Mutating a minibinder against a Pseudomonas MutT/nudix protein

The target was a MutT/nudix protein from Pseudomonas: MVVDKACPVVLRSRETIEILAFVHPMAGVQLVKGSVEPGESTEVAAVRELLEEAGIRGKAGRYLGLLRSITGQTWAFHQCHVTQELPDTWVHFAEDDGGHAFEFFWHPLDSEPSGAWHQIYQDALGFLKRSLAQAPQDSSYPID

The starting binder was: SELSKDELRERIREAIERLREFEESSEPVRRLIEAMRRAIGSEDREEIARILRRAGAEAWILKH

Here is the predicted structure of the unmutated complex.
Amino acid sequence: MVVDKACPVVLRSRETIEILAFVHPMAGVQLVKGSVEPGESTEVAAVRELLEEAGIRGKAGRYLGLLRSITGQTWAFHQCHVTQELPDTWVHFAEDDGGHAFEFFWHPLDSEPSGAWHQIYQDALGFLKRSLAQAPQDSSYPID
Amino acid sequence: SELSKDELRERIREAIERLREFEESSEPVRRLIEAMRRAIGSEDREEIARILRRAGAEAWILKH
């Protein structure tokens, strides 16, 4: 099994559980992800991509599973825990692909993803909701 | 200030090259590339622009 992408999943608790997402200026609403490099575990790749794309240092926690995308790629999801408080929104300048300003925000996990989300990410959100429901007492994220 | 139809067509050709490596393994990508090739022949600027935006989003998702 070849895994193409690693996806760091950062969650927070407000009225509901929210997942970190961002707006790419050209590609629209995204979840954080990136290519797994040769010799790299998906766990290490997820943490690396979180730092590169969001500017966030995190530690891998629960493995959330594999999703085969509608475009034929295999994505591995890892919950990632962060030690810093994160704002409701911010901009991170990512060097990748010539440099872009990514606008980060939080998406309530129980909200229906609108047509602003690419179908691949709508599928990913559904997968994550199911995976997280199987372990609702995961203590790896703050619930205060 | 807006890109001409020919400029949009050239952007589509570039996007096809970025997507080619996924064409053999992904039916949705194959269908998108077919639509992109048809858009190059279109005289409808909005159709060309719409297809290019979809191609850009797909390329980012697949490459990054």
């Amino acid at each position: 099994m070849v895994v193409d992408k690693a996806c760091p999943v950062v969650l927070r608790s407000r009225e509901t559980i929210e997942i970190l997402a961002f707006v790419h200026p050209m590609a629209g609403v995204q979840l954080v992800k990136g290519s797994v490099e040769p010799g790299e575990s998906t766990e290490v790749a997820a943490v690396r991509e979180l730092l590169e794309e969001a500017g966030i240092r995190g530690k891998a926690g629960r493995y959330l599973g594999l999703l085969r995308s509608i475009t034929g790629q295999t994505w591995a999801f890892h919950q990632c825990h962060v030690t810093q408080e994160l704002p409701d929104t911010w901009v991170h300048f990512a060097e990748d692909d010539g440099g872009h300003a990514f606008e980060f925000f939080w998406h309530p996990l129980d909200s229906e993803p609108s047509g602003a989300w690419h179908q691949i990410y709508q599928d990913a959100l559904g997968f994550l909701k199911r995976s997280l429901a199987q372990a609702p007492q995961d203590s790896s994220y703050p619930i205060d | 200030s807006e890109l001409s139809k020919d400029e949009l067509r050239e952007r589509i050709r570039e996007a096809i090259e970025r997507l080619r490596e996924f064409e053999e393994s992904s039916e949705p990508v194959r269908r998108l590339i077919e639509a992109m090739r048809r858009a190059i022949g279109s005289e409808d600027r909005e159709e060309i622009a719409r297809i290019l935006r979809r191609a850009g989003a797909e390329a980012w998702i697949l490459k990054h």

Every structure and binding outcome here was predicted by computer, and none was measured.

The first round put valine in place of the binder's Ala57 and tyrosine in place of Lys63, both in its third helix. Ala57 had rested against the target's Ala27, and the backbone of Lys63 had hydrogen-bonded to the target's Lys5. Compared with the starting design, the predicted result was a loss of binding. The variant could not be placed reliably on the target, and neither mutation could be blamed alone.

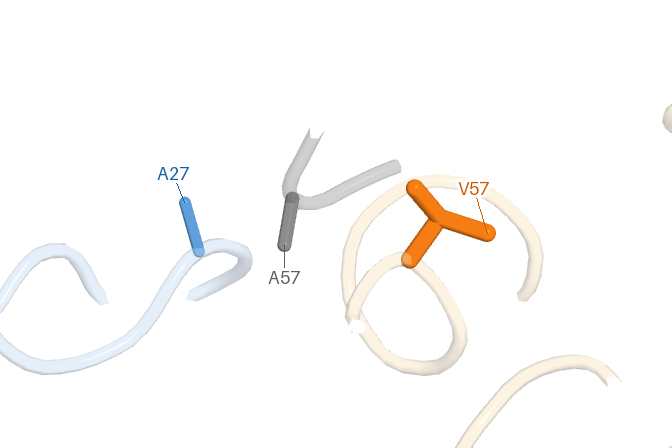
Valine in place of Ala57, overlaid on the earlier pose near the target's Ala27, with the old side chain gray, the new one orange and the target blue. Only one of the repeated predictions is pictured each time, with dashes for its possible hydrogen bonds; some don't hold up in repeat predictions, and the text doesn't count them.

The second round tried alanine in place of His64, at the binder's tail. The histidine had hydrogen-bonded to the target's Asp96 and leaned on Asp97, while its backbone bonded to the target's Lys33 and Gly34. With alanine in place, predicted binding fell. No dependable pose emerged, but the starting design may have needed the polar ring to secure its tail.

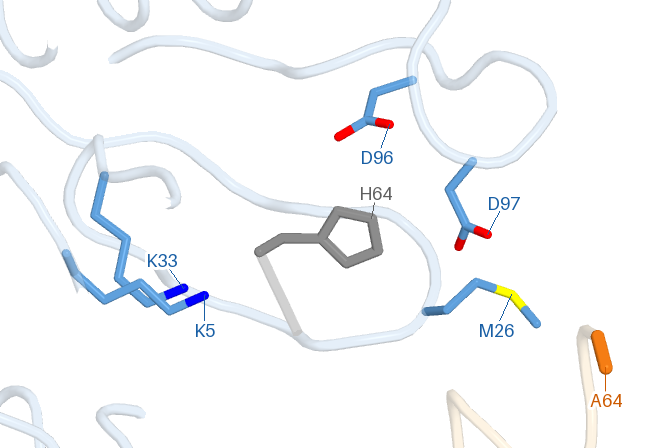
Alanine in place of His64, overlaid on the earlier pose near the target's Lys33, Asp96 and Asp97.

The third round put methionine in place of Ile61 in the binder's third helix. Isoleucine had nestled among the target's Trp75, His118, Ile120 and Tyr121, with a backbone hydrogen bond to the target's Lys33. The variant was predicted to bind worse. Its placement was uncertain, though a long, flexible side chain plausibly suited this largely hydrophobic pocket less than a compact, branched one.

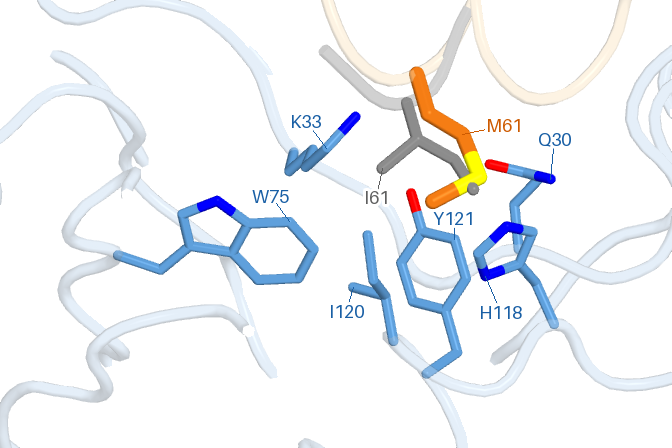
Methionine in place of Ile61, with the target's Trp75, His118, Ile120 and Tyr121.

The fourth round placed glutamate at the binder's position 64, where histidine had met the target's Asp96 and Asp97. Relative to the starting design, still the best design so far, it was expected to bind worse. There was no trustworthy pose, but a negative charge would probably be unwelcome beside two aspartates.

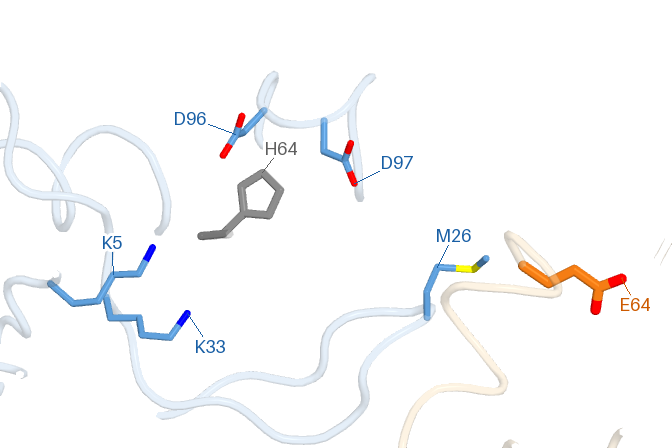
Glutamate in place of His64, overlaid on the earlier pose near the target's Lys33, Asp96 and Asp97.

The fifth round put leucine in place of Glu58, valine in place of Leu62 and phenylalanine in place of Lys63, all in the binder's third helix. Glu58 had hydrogen-bonded to the target's His118. Leu62 had touched the target's Thr71 and bonded through its backbone to the target's Gln73 and Lys5, the latter also a partner of Lys63. The computed outcome was a large gain in binding, and all three mutations were kept.

Val62 preserved the old contacts. Leu58 only grazed the target's Thr71, His118 and Ile120, and Phe63 brushed the target's Lys5 and Ser35. Elsewhere, the binder's Pro28 gained contact with the target's Ile70, while His64 lost its backbone bond to the target's Gly34. Removing charges beside a hydrophobic patch may have helped, but no single mutation could be credited.

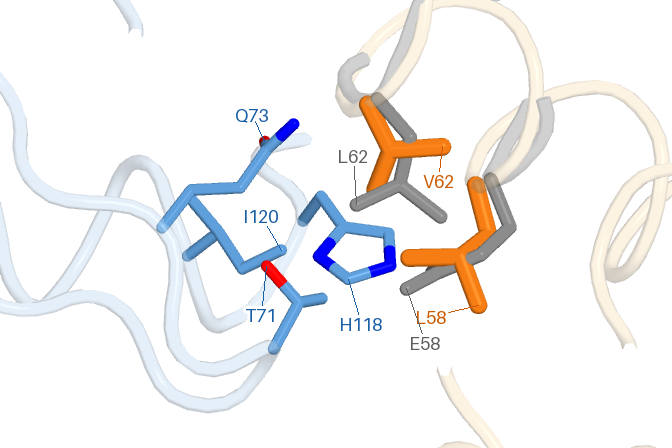
Valine in place of Leu62 and leucine in place of Glu58, with the target's Thr71, Gln73, His118 and Ile120.

The sixth round tried aspartate in place of Glu46, a residue of the binder's third helix with no lasting target contact. The modelled interface was about as stable as before. Aspartate also stayed clear of the target and retained the charge, which probably explained the tie. Glu46 remained.

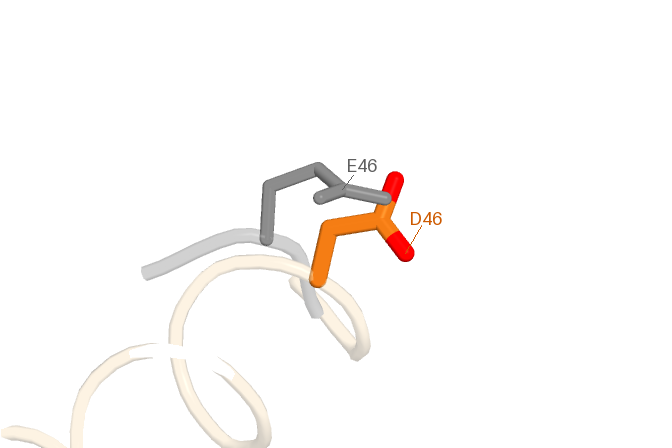
Aspartate in place of Glu46, with no target residue near enough to draw.

The seventh round put histidine in place of Val29, in the binder's second helix, and leucine in place of Ile61. Val29 had touched the target's Thr71, and Ile61 had filled the pocket by the target's Trp75. Against the best design so far, the predicted result was a large loss. No reliable pose was found. Either a bulkier, polar residue at 29 or altered branching at 61 could have spoiled the fit.

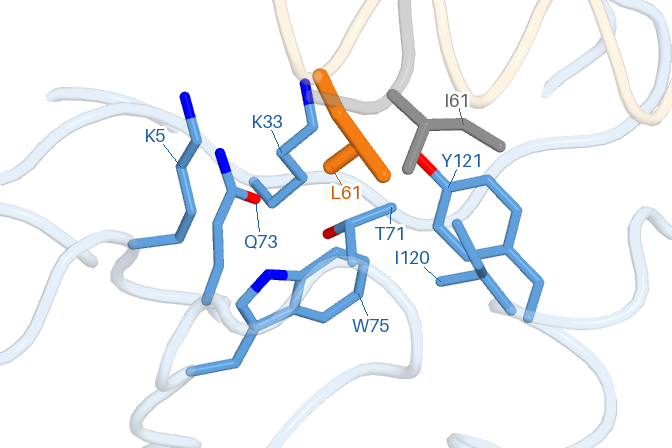
Leucine in place of Ile61, with the target's Lys33, Trp75, Ile120 and Tyr121.

The eighth round combined isoleucine in place of the binder's Val62 with alanine in place of His64. Val62 had contacted the target's Lys5, Thr71 and Gln73, and His64 the target's Lys33 and Asp97. With both in place, predicted binding stayed about level, and neither was kept. Ile62 made the same contacts as valine, while Ala64 traded the histidine's contacts for a backbone hydrogen bond to the target's Lys5. Since alanine had hurt in the second round, either the improved interface depended less on histidine or isoleucine compensated.

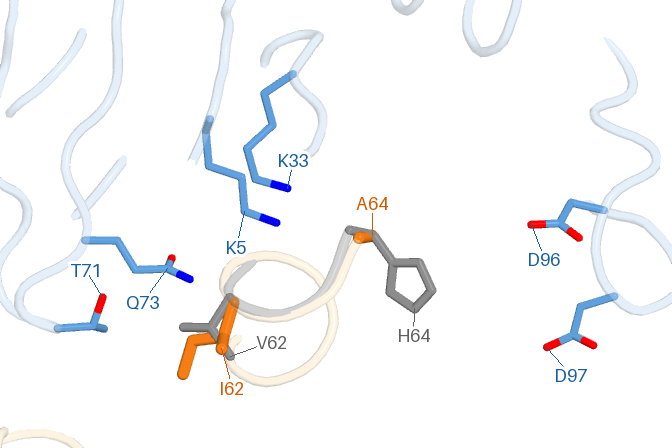
Alanine in place of His64 and isoleucine in place of Val62, with the target's Lys5, Lys33, Thr71, Gln73, Asp96 and Asp97.

The ninth round put tyrosine in place of Arg45 and valine in place of Ala59, both in the binder's third helix and neither in steady contact with the target. The variant was predicted to bind better, and both mutations were carried forward. Neither new residue engaged the target, so the contacts did not explain the gain.

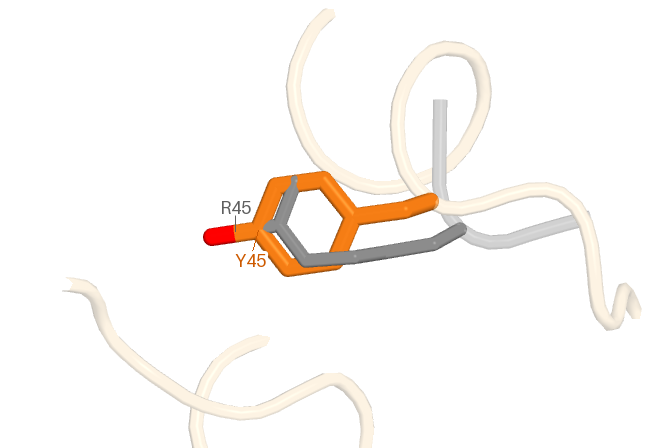
Tyrosine in place of Arg45, with no target residue near enough to draw.

The tenth round tried arginine in place of Glu2, which lay off the interface in the binder's opening loop. Relative to the best design so far, it was expected to bind about the same. Arginine found no target partner either, so the charge reversal probably mattered little, and it was dropped.

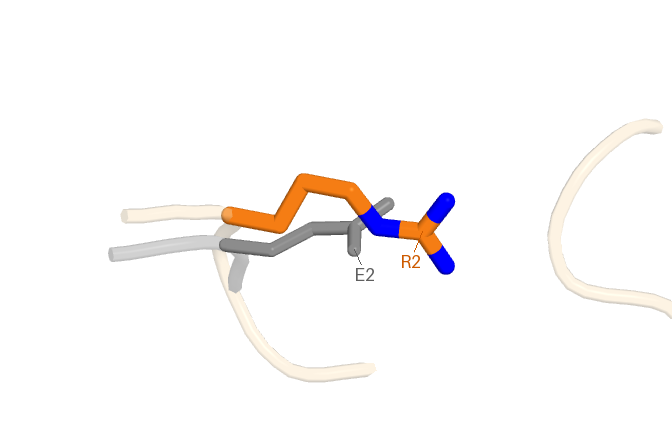
Arginine in place of Glu2, with no target residue within drawing range.

The eleventh round repeated arginine in place of Glu2 and added methionine in place of Leu32, in the binder's second helix. Neither original residue had a persistent target contact. The computed outcome was a loss of binding. The replacements had no such contacts either. Because arginine alone had been neutral, suspicion fell on methionine, which may have disturbed the binder's own packing.

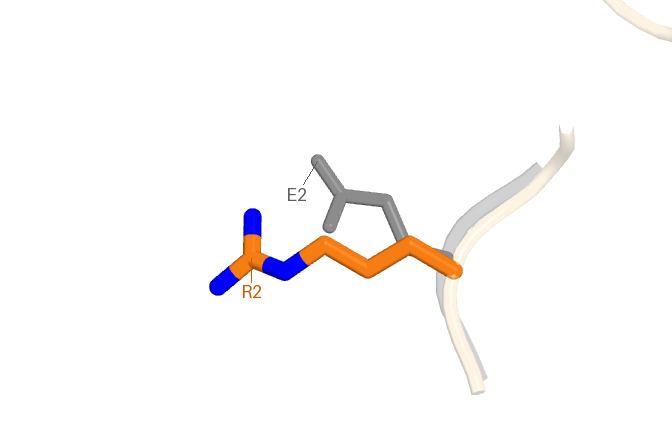
Arginine in place of Glu2 in the double mutant, with no target residue close enough to show.

The twelfth round put valine in place of the binder's Leu58, glutamine in place of Trp60 and glutamate in place of Ile61. Leu58 had only skimmed the target, and Ile61 had occupied its hydrophobic pocket. Trp60 had lain against the target's His24, Ala27, Gln30 and Phe102, hydrogen-bonding to Gln30 and, through its backbone, to Lys33. The modelled interface was far less stable. No credible pose remained. Losing the aromatic ring and burying a charge were both plausible causes, but could not be separated.

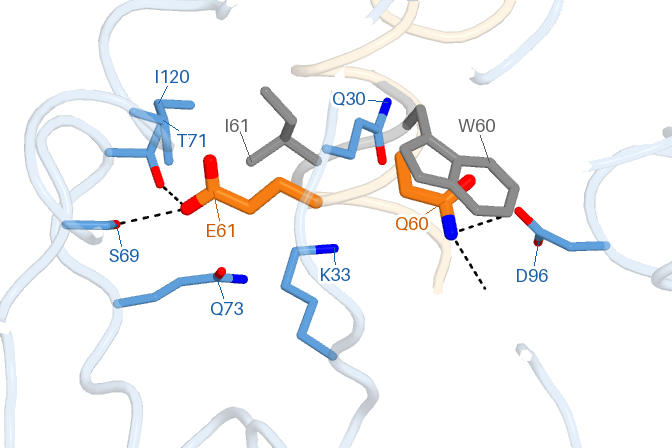
Glutamate in place of Ile61 and glutamine in place of Trp60, with the target's Gln30, Lys33, Asp96 and Ile120.

The thirteenth round tried tyrosine in place of Pro28, which sat in the binder's second helix against the target's Ile70. Compared with the best design so far, the predicted result was a gain, and tyrosine was kept. It still touched Ile70 and also reached the target's His118, resting against it and forming a hydrogen bond. The long ring with its hydroxyl tip probably bridged a gap that proline could not.

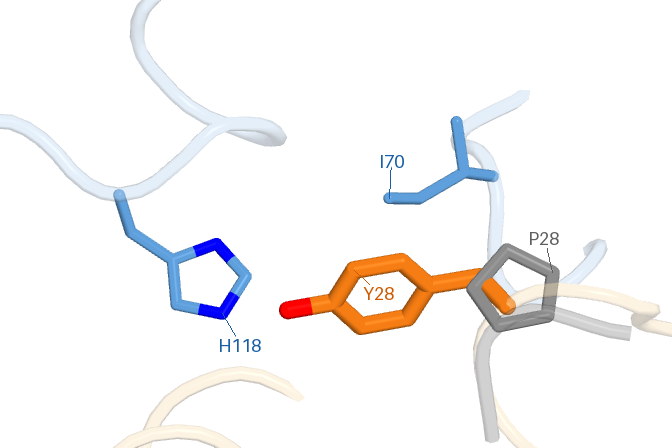
Tyrosine in place of Pro28, with the target's Ile70 and His118.

The fourteenth round put threonine in place of both Ser25 and Trp60. Ser25, in the binder's first helix, had just reached the target's Thr71, while Trp60 had spanned the target's His24, Ala27, Gln30, Asp96 and Phe102. With the threonines in place, predicted binding fell. Thr25 behaved like serine, but Thr60 reached only His24 and Ala27 and lacked the hydrogen bond to Gln30. That shrunken contact was a likely cause, although neither mutation was tested alone.

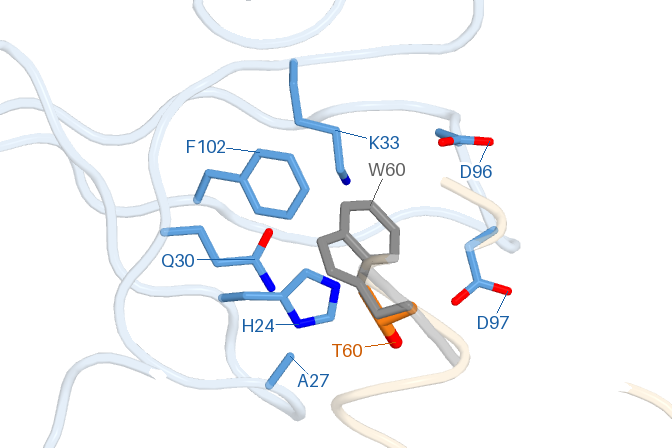
Threonine in place of Trp60, with the target's His24, Ala27, Gln30, Asp96 and Phe102.

The fifteenth round returned to methionine in place of the binder's Ile61, still seated among the target's Trp75, His118, Ile120 and Tyr121. This variant was predicted to bind far worse. Methionine kept the last three neighbours but missed Trp75, and it touched the target's Lys33 without the backbone hydrogen bond. As the third round had suggested, hydrophobicity seemed insufficient without isoleucine's shape.

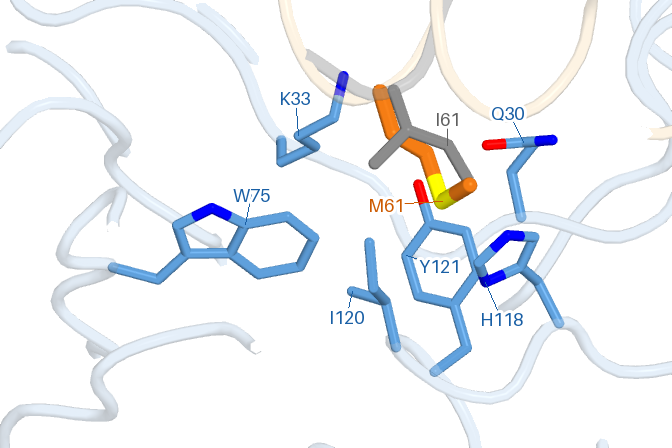
Methionine in place of Ile61, with the target's Lys33, Trp75, His118, Ile120 and Tyr121.

The sixteenth round put asparagine in place of the binder's Ile61, in that same pocket. Relative to the best design so far, it was expected to bind worse. Asparagine touched the target's Ile120 and Tyr121 and hydrogen-bonded to the latter, but lost Trp75, His118 and the bond to Lys33. The binder's Tyr28 also lost its hydrogen bond to the target's His118. The new polar bond apparently could not repay these losses.

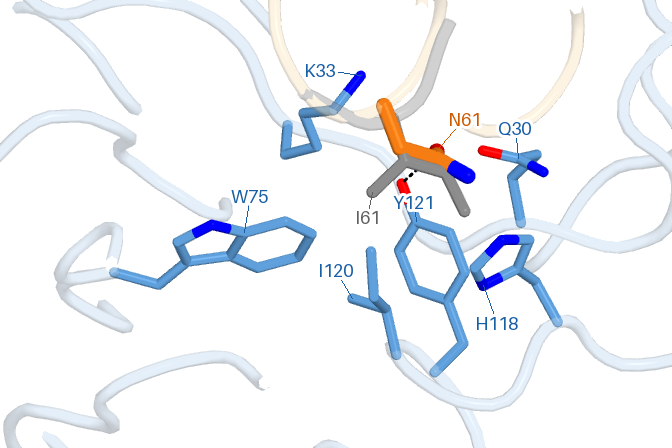
Asparagine in place of Ile61, with the target's Lys33, Trp75, His118, Ile120 and Tyr121.

The best design overall came from the thirteenth round and carried the new residues Tyr28, Tyr45, Leu58, Val59, Val62 and Phe63. It was predicted to bind far better than the start, with a confidently modelled interface. Its sequence was: SELSKDELRERIREAIERLREFEESSEYVRRLIEAMRRAIGSEDYEEIARILRRAGALVWIVFH

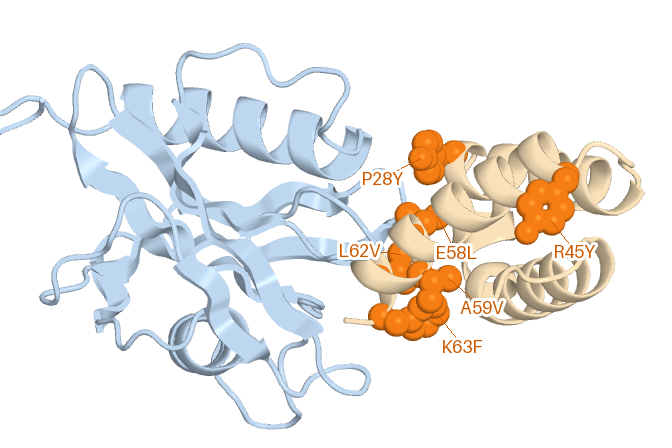
The whole final complex, with the target pale blue, the binder pale orange and the mutated side chains as orange spheres.

The predictions favored a binder anchored by the end of its third helix. Position 60 appeared to need a broad aromatic side chain, with tryptophan covering the target's His24, Ala27 and Phe102 and bonding to Gln30. Position 61 favored isoleucine in the pocket formed by the target's Trp75, His118, Ile120 and Tyr121. Branched hydrophobic residues at 62 rested on the target's Thr71 while their backbone bonded to Lys5 and Gln73. Histidine at 64 suited the target's Asp96 and Asp97, though it seemed less important in the improved design.

Around that anchor, the predictions favored tyrosine at 28 to reach the target's Ile70 and His118, with the binder's Phe22, Ser26 and Val29 gathered around the target's Thr71. Leu58, Val62 and Phe63 were supported only as a group, as were Tyr45 and Val59. The predictions argued against shrinking Trp60, placing an acid at 64 and, most consistently, replacing Ile61, even with another hydrophobic residue.